Biochemist: The target is glutathione S-transferase from a jawed vertebrate: ATNEDLPLPCAGRCEAIRMLLADQEQEWKEDVVTMELWQKGEHKKLTCLFGQLPKFQDGNVTLYQSNAILRHLARSFGLYGKDQQEAAQLDMVNDGVEDLRLKYAQLIYQNYEAAQLDMVNDGVEDLRLKYAQLIYQNYVSQGRICIGQEISFADYNLVELLRNHLVLAPGCLASFPLLAAYVERVAARPHLHTYLQSTAHRDRPINGNGKQ

The starting design is a 67-residue minibinder: GDDDRPITERERRVVDILGTVDPDDPEDREEWEENMEALEEALEKGDRKSFNKYMKAVGKILKRLSQ

Co-folded model of the target and the binder:
């Protein structure tokens, strides 16, 4: 079977999938779609009924959308909790990660917009601290990350989000030692650690402009 | 004037953070990446007018993504 991701130049949506596959000792092959090829529409015609990326193929299974792919893999590798109640809670947790993924960009843009009107003067790093506190409250204070005895698909998604912030602002979790320890613990898993140290991961930018 | 105002280090950091947004929908991703590319070019050239234009454009996309 062939595992295949077709990400656009930005790493974010596919990286949790890569982390999961690496940690589960899976091999995969990537066909990276450039913005030029996507704009020409060639991959839309070749990839699916709905024209969506990322696309994942595993033998007779073809899936689109990053979270559908993550959940499929979670079912395949036992990363979806011990029973239906835990699976429902993990779905809620992962949906929360997706809400939070956009929240920081929204907070930053709202602050930028307000600063243009001379109404707010919060710095980017002040907002990052408030955002990390929000993550702490949603996941640590409510017992959603440090409680599981087994890793889940939501852990890869949340750790990927947090690691992007650490790339942009090293030390940003210093005031939140439980989150920092959580990220370190997941990243220290042997096969994941090997992947995270690879040039394939380290050389991949975290944003669409290829500069971070 | 405002059109001559230098693009600040704070604004550069804002653009870096916006660059981490990666919409799941391919049409949203295409629109996002096109506007982000133009925004980055304006930033590199110090073109305040284009910067303001494309910041507004990405802001509209962000509001739509939250729906």
């Amino acid at each position: 079977a062939t595992n295949e991701d077709l990400p656009l130049p930005c790493a974010g949506r596919c990286e949790a999938i890569r982390m999961l596959l690496a940690d589960q000792e899976q091999e995969w092959k990537e066909d990276v779609v450039t913005m030029e090829l996507w704009q020409k529409g060639e991959h839309k015609k070749l990839t699916c009924l709905f024209g969506q990326l990322p696309k994942f193929q595993d033998g007779n299974v073809t899936l689109y959308q990053s979270n559908a792919i993550l959940r499929h893999l979670a079912r395949s590798f036992g990363l979806y909790g011990k029973d239906q109640q835990e699976a429902a809670q993990l779905d809620m947790v992962n949906d929360g990660v997706e809400d939070l993924r956009l929240k920081y960009a929204q907070l930053i843009y709202q602050n930028y917009e307000a600063a243009q009107l001379d109404m707010v003067n919060d710095g980017v790093e002040d907002l990052r601290l408030k955002y990390a506190q929000l993550i702490y409250q949603n996941y640590v204070s409510q017992g959603r990350i440090c409680i599981g005895q087994e890793i889940s698909f939501a852990d890869y998604n949340l750790v990927e989000l947090l690691r992007n912030h650490l790339v942009l602002a090293p030390g940003c979790l210093a005031s939140f030692p439980l989150l920092a320890a959580y990220v370190e613990r997941v990243a220290a898993r042997p096969h994941l650690h090997t992947y995270l140290q690879s040039t394939a991961h380290r050389d991949r930018p975290i944003n669409g402009n290829g500069k971070q | 004037g405002d059109d001559d105002r230098p693009i600040t280090e704070r604004e550069r950091r804002v653009v870096d953070i916006l660059g981490t947004v990666d919409p799941d929908d391919p049409e949203d991703r295409e629109e996002w990446e096109e506007n982000m590319e133009a925004l980055e070019e304006a930033l590199e050239k110090g073109d305040r007018k284009s910067f303001n234009k494309y910041m507004k454009a990405v802001g509209k996309i962000l509001k739509r993504l939250s729906q």

How does it sit?

Structural biologist: All structures and binding outcomes here come from computational prediction, not measurement. The binder has three helices. On the first, Val14 and Ile17 lie against target Ile108. In the following loop, Asp22 hydrogen-bonds to target Arg13. Helix 2 reaches target Trp38 and Lys44, and helix 3 rests Met55 and Leu62 on target Tyr109.

Biochemist: What does R10A/I17L/R29E do?

Structural biologist: Predicted binding is weaker. Binder Ala10 cannot keep arginine's hydrogen bond to target Asn111, although Leu17 retains target Tyr104 and Ile108 and adds Leu168. Binder position 29 stays peripheral. The pose shifts and a salt bridge to target Glu113 disappears, so several losses may contribute.

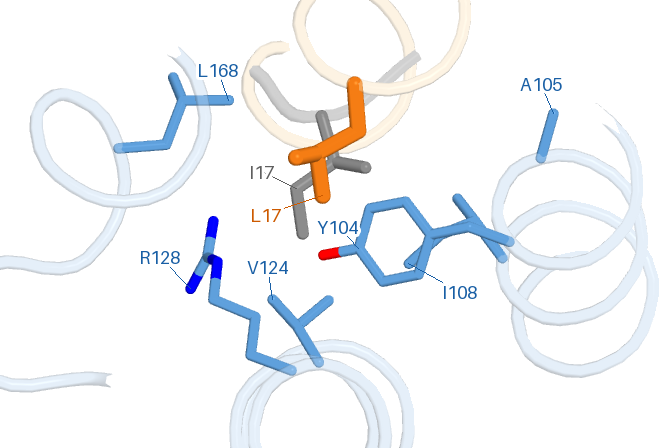
I17L, with the old side chain gray, the new one orange, and target residues including Tyr104, Ile108 and Leu168 blue. Dashes in these pictures mark polar contacts in a single prediction; the discussion ignores those that don't recur across predictions.

Biochemist: And P26R/E33R/L62W?

Structural biologist: Predicted binding is far weaker, with no reliable placement of the binder. The two helix 2 positions had only grazed the target, whereas binder Leu62 lay against target Ala105 and Tyr109. Tryptophan might crowd that spot, but the arginines could also be responsible.

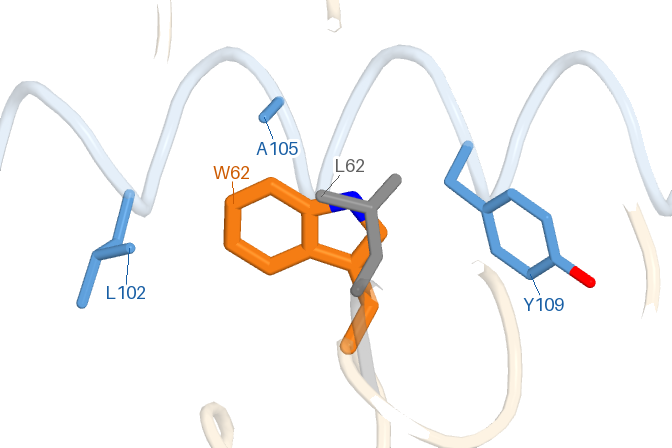
L62W beside target Leu102, Ala105 and Tyr109.

Biochemist: What about V14W/L18Y, in helix 1?

Structural biologist: Again, much weaker predicted binding and no trustworthy pose. Binder Val14 sat against target Ile108, and binder Leu18 brushed target Ala105. Two bulky rings may not fit there together.

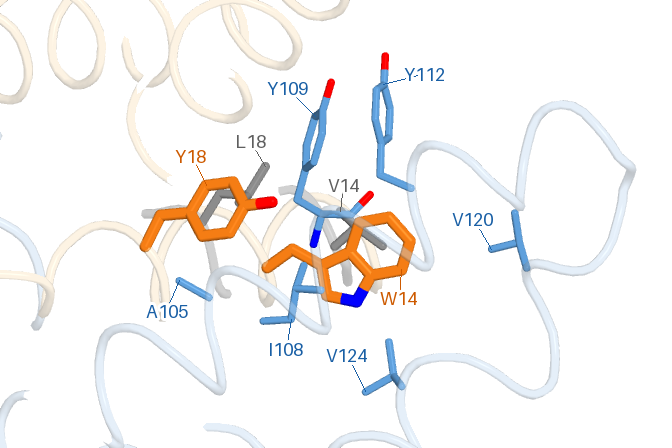
V14W/L18Y near target Ala105, Ile108, Tyr109 and Tyr112.

Biochemist: How does E11M/T20I/D24S fare?

Structural biologist: It is also predicted to bind far more weakly. Binder Glu11 had leaned on target Tyr112, binder Asp24 had hydrogen-bonded to target Ser66, and binder Thr20 had made little contact. The new pose is too uncertain to show which change matters.

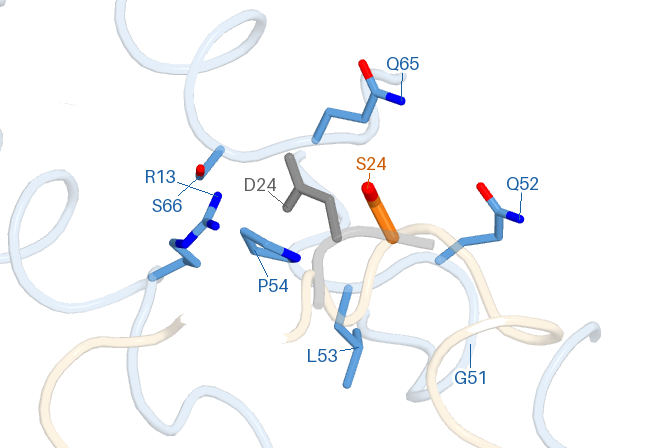
D24S with target Arg13, Gln65 and Ser66.

Biochemist: What happens with D22E/E33F?

Structural biologist: Predicted binding is stronger, and this becomes the running best. Binder Glu22, one carbon longer than aspartate, trades backbone-mediated hydrogen bonds with target Arg13 for a salt bridge, and hydrogen-bonds to target Ser66. Binder Phe33 settles against target Pro9 and Phe50, nonpolar partners suited to a ring, whereas glutamate only skimmed target Met35. Either mutation could help, and the pose moves too.

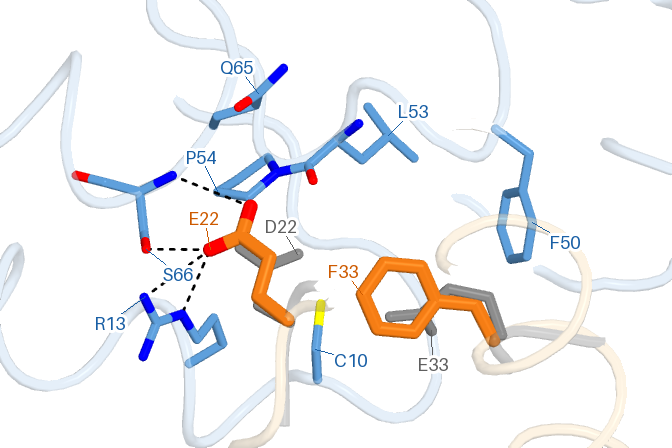
D22E/E33F, with the old binder laid onto the new pose, near target Arg13, Phe50 and Ser66.

Biochemist: From there, what does R12Y/F33I/S66L do?

Structural biologist: Predicted binding is about the same. Binder Ile33 gives up the ring's contacts, while binder Leu66 swaps a hydrogen bond to target Gln106 for packing against target Leu102, Lys103 and Gln106. Those changes may offset each other in the shifted pose. Binder position 12 makes no lasting contact either way. The running best stays.

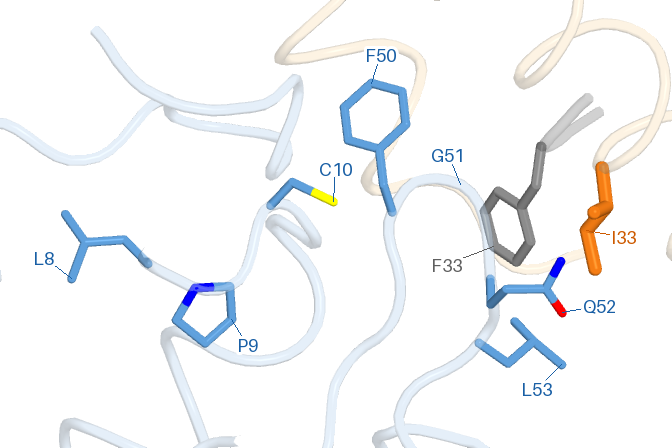
F33I among target Pro9, Phe50, Gly51 and Leu53.

Biochemist: And E11L/R12L/E22Y?

Structural biologist: That makes predicted binding far weaker. Binder Leu11 still meets target Tyr112, and binder Leu12 stays off the interface. Binder Tyr22 lies against target Arg13 and Pro54 but loses the salt bridge and the bonds to target Ser66. Losing that carboxylate is a plausible cause, though the whole pose shifts.

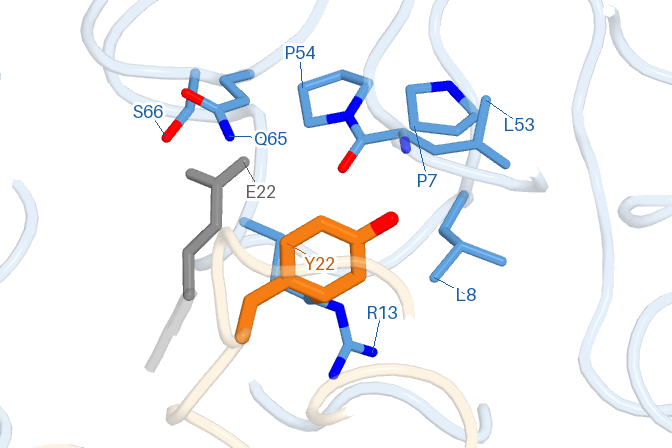
E22Y beside target Arg13, Leu53, Pro54 and Ser66.

Biochemist: What about R12G/I17M/E30D?

Structural biologist: There is little change in predicted binding, so none is kept. Binder Met17 touches target Tyr104 and Leu168, as isoleucine does in the running best. Binder Asp30 exchanges contact with target Phe50 for a hydrogen bond to target Gln52, and binder Gly12 has no steady partner.

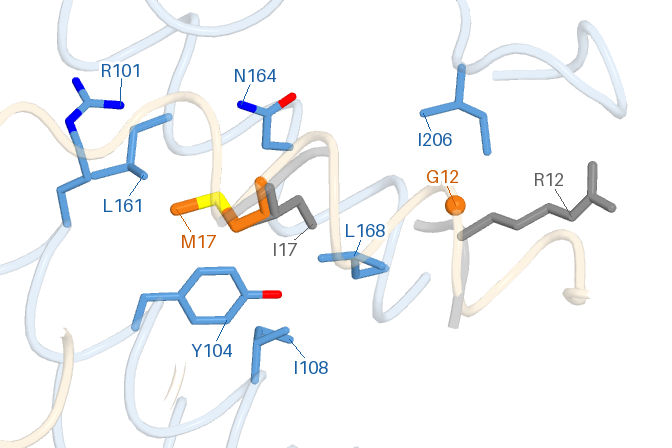
R12G/I17M, with target Tyr104, Ile108 and Leu168.

Biochemist: How does M36Q/E40K fare?

Structural biologist: Predicted binding is essentially unchanged, and the running best stands. Neither helix 2 position holds a stable contact before or after, which probably explains why even a charge reversal is tolerated.

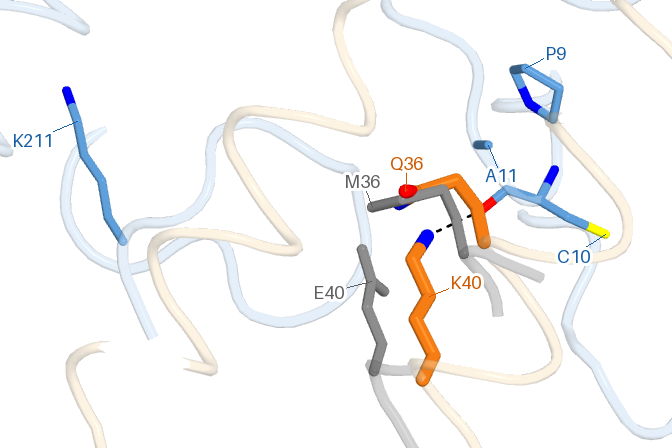
M36Q/E40K, with target Pro9, Cys10 and Lys211.

Biochemist: What happens with E22N/L62Y?

Structural biologist: Binding is predicted to be much weaker. Neutral binder Asn22 hydrogen-bonds to target Arg13 but cannot form the salt bridge, and it lets go of target Ser66. Binder Tyr62 keeps target Ala105 but loses Tyr109, and the pose shifts. Both positions also changed in earlier variants that fared badly, though never alone.

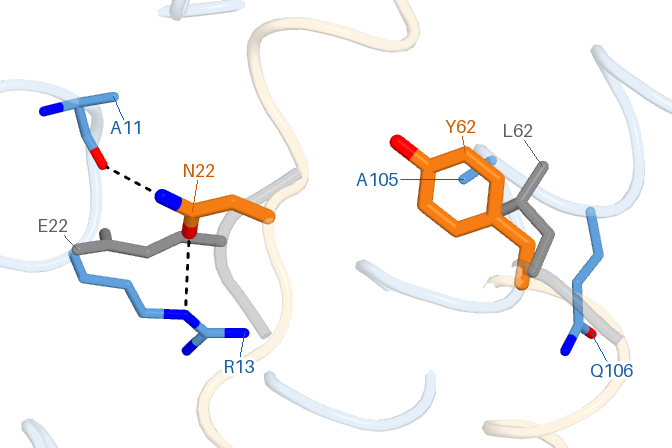
E22N/L62Y, with the old binder laid onto the new pose, near target Arg13, Ala105 and Gln106.

Biochemist: And E37R/N52E?

Structural biologist: Predicted binding holds roughly level, so neither is carried forward. Binder position 37 moves from target Met35 to Pro9 and Trp38, apparently an even exchange. On helix 3, binder position 52 remains at the fringe of target Tyr112 and Gln116.

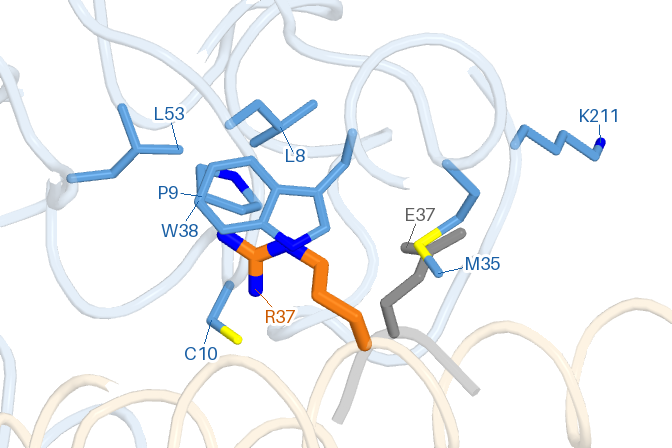
E37R near target Pro9, Met35 and Trp38.

Biochemist: What does G19M/K56L do?

Structural biologist: It leaves predicted binding much as it was, and is not kept. Binder position 19 only brushes the region around target Arg13, and binder position 56 only skims target Tyr109, before and after. The added hydrophobic groups seem to find little to rest against.

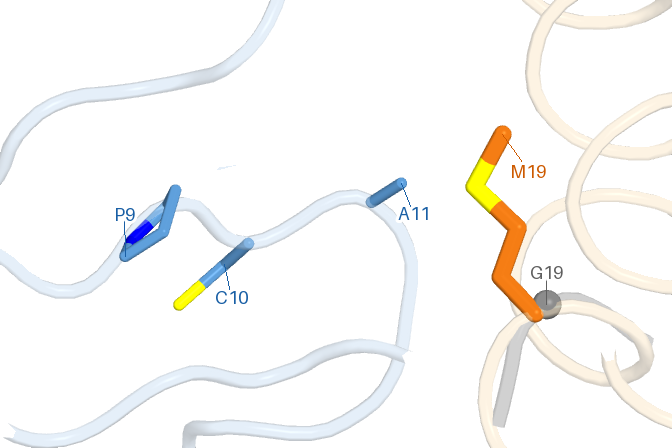
G19M beside target Pro9, Cys10 and Ala11.

Biochemist: What about E11D/E22D?

Structural biologist: Predicted binding is weaker than for the running best. Binder Asp11 hydrogen-bonds to target Tyr112 instead of lying against it. Binder Asp22 keeps a salt bridge with target Arg13 but loses Ser66, and the shifted pose sheds contacts elsewhere. That suggests length matters alongside charge at position 22.

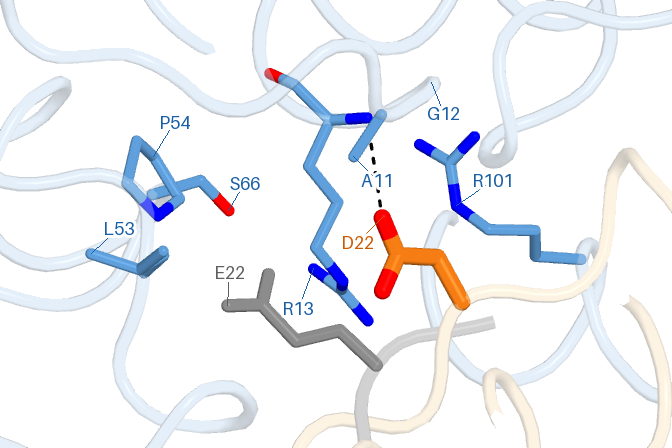
E22D with target Arg13, Pro54 and Ser66.

Biochemist: How does D16N/I17F/E37M fare?

Structural biologist: Predicted binding strengthens, making this the running best. Binder Phe17 keeps target Tyr104 and Leu168 and adds Ala105, Ile108, Leu161 and Asn164, apparently filling a largely hydrophobic pocket more fully. Binder Met37 extends from target Met35 to Pro9, Val33, Thr34 and Phe50, a patch suited to a flexible nonpolar chain. Binder Asn16 retains target Ile206 and gains a hydrogen bond to the backbone of target Pro205. All three gain contacts, so none can take sole credit.

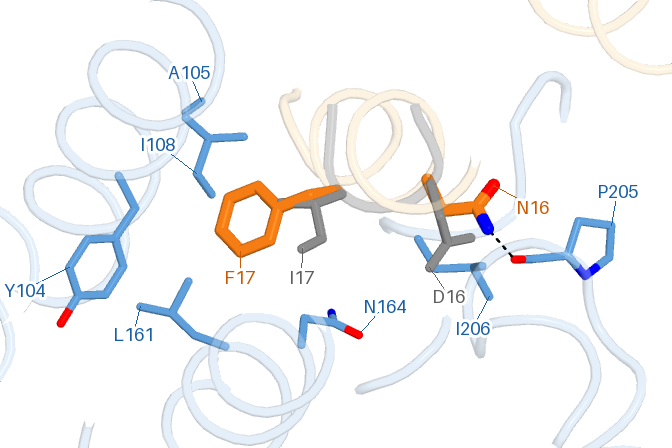
D16N/I17F among target Tyr104, Ile108, Leu161, Pro205 and Ile206.

Biochemist: From there, what does R5I/E11D do?

Structural biologist: Predicted binding is about equal, so the running best stays. Binder Arg5, in the opening loop, and Glu11 both hydrogen-bonded to target Gln116, and neither replacement does. Binder Asp11 still lies against target Tyr112 and adds a hydrogen bond to it. The bonds to target Gln116 look dispensable or replaceable.

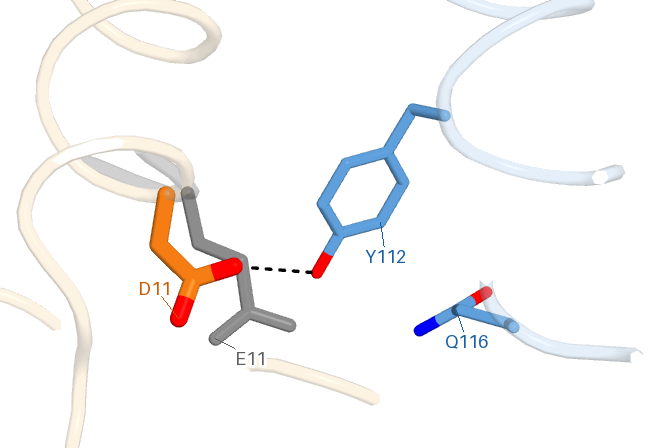
E11D beside target Tyr112 and Gln116.

Biochemist: Which design is best overall?

Structural biologist: The one carrying D16N/I17F/D22E/E33F/E37M, with far stronger predicted binding than the start and a confidently modelled interface: GDDDRPITERERRVVNFLGTVEPDDPEDREEWFENMMALEEALEKGDRKSFNKYMKAVGKILKRLSQ

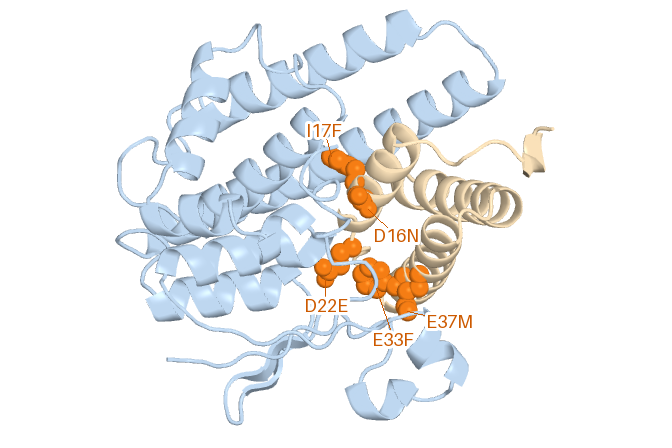
The whole final complex, with the target pale blue, the binder pale orange, and side chains that differ from the start as orange spheres.

Biochemist: So what does this target want from a binder?

Structural biologist: The predictions favor glutamate at binder position 22, with the charge to pair with target Arg13 and the reach to bond with target Ser66 as well. They favor phenylalanine at binder position 17, in the pocket around target Tyr104, and asparagine at 16, facing the target backbone. On helix 2, nonpolar Phe33 and Met37 cover target Pro9 and Phe50. Binder Val14, Leu18, Met55 and Leu62 complete the packing along the target helix bearing Ala105, Ile108 and Tyr109.

They disfavor shortening or neutralizing binder Glu22, and placing large aromatics at binder position 62 or at 14 and 18 together. Changes at binder positions 19, 36, 40 and 56 made little difference. Because the mutations always came in groups, each single-position preference remains an inference.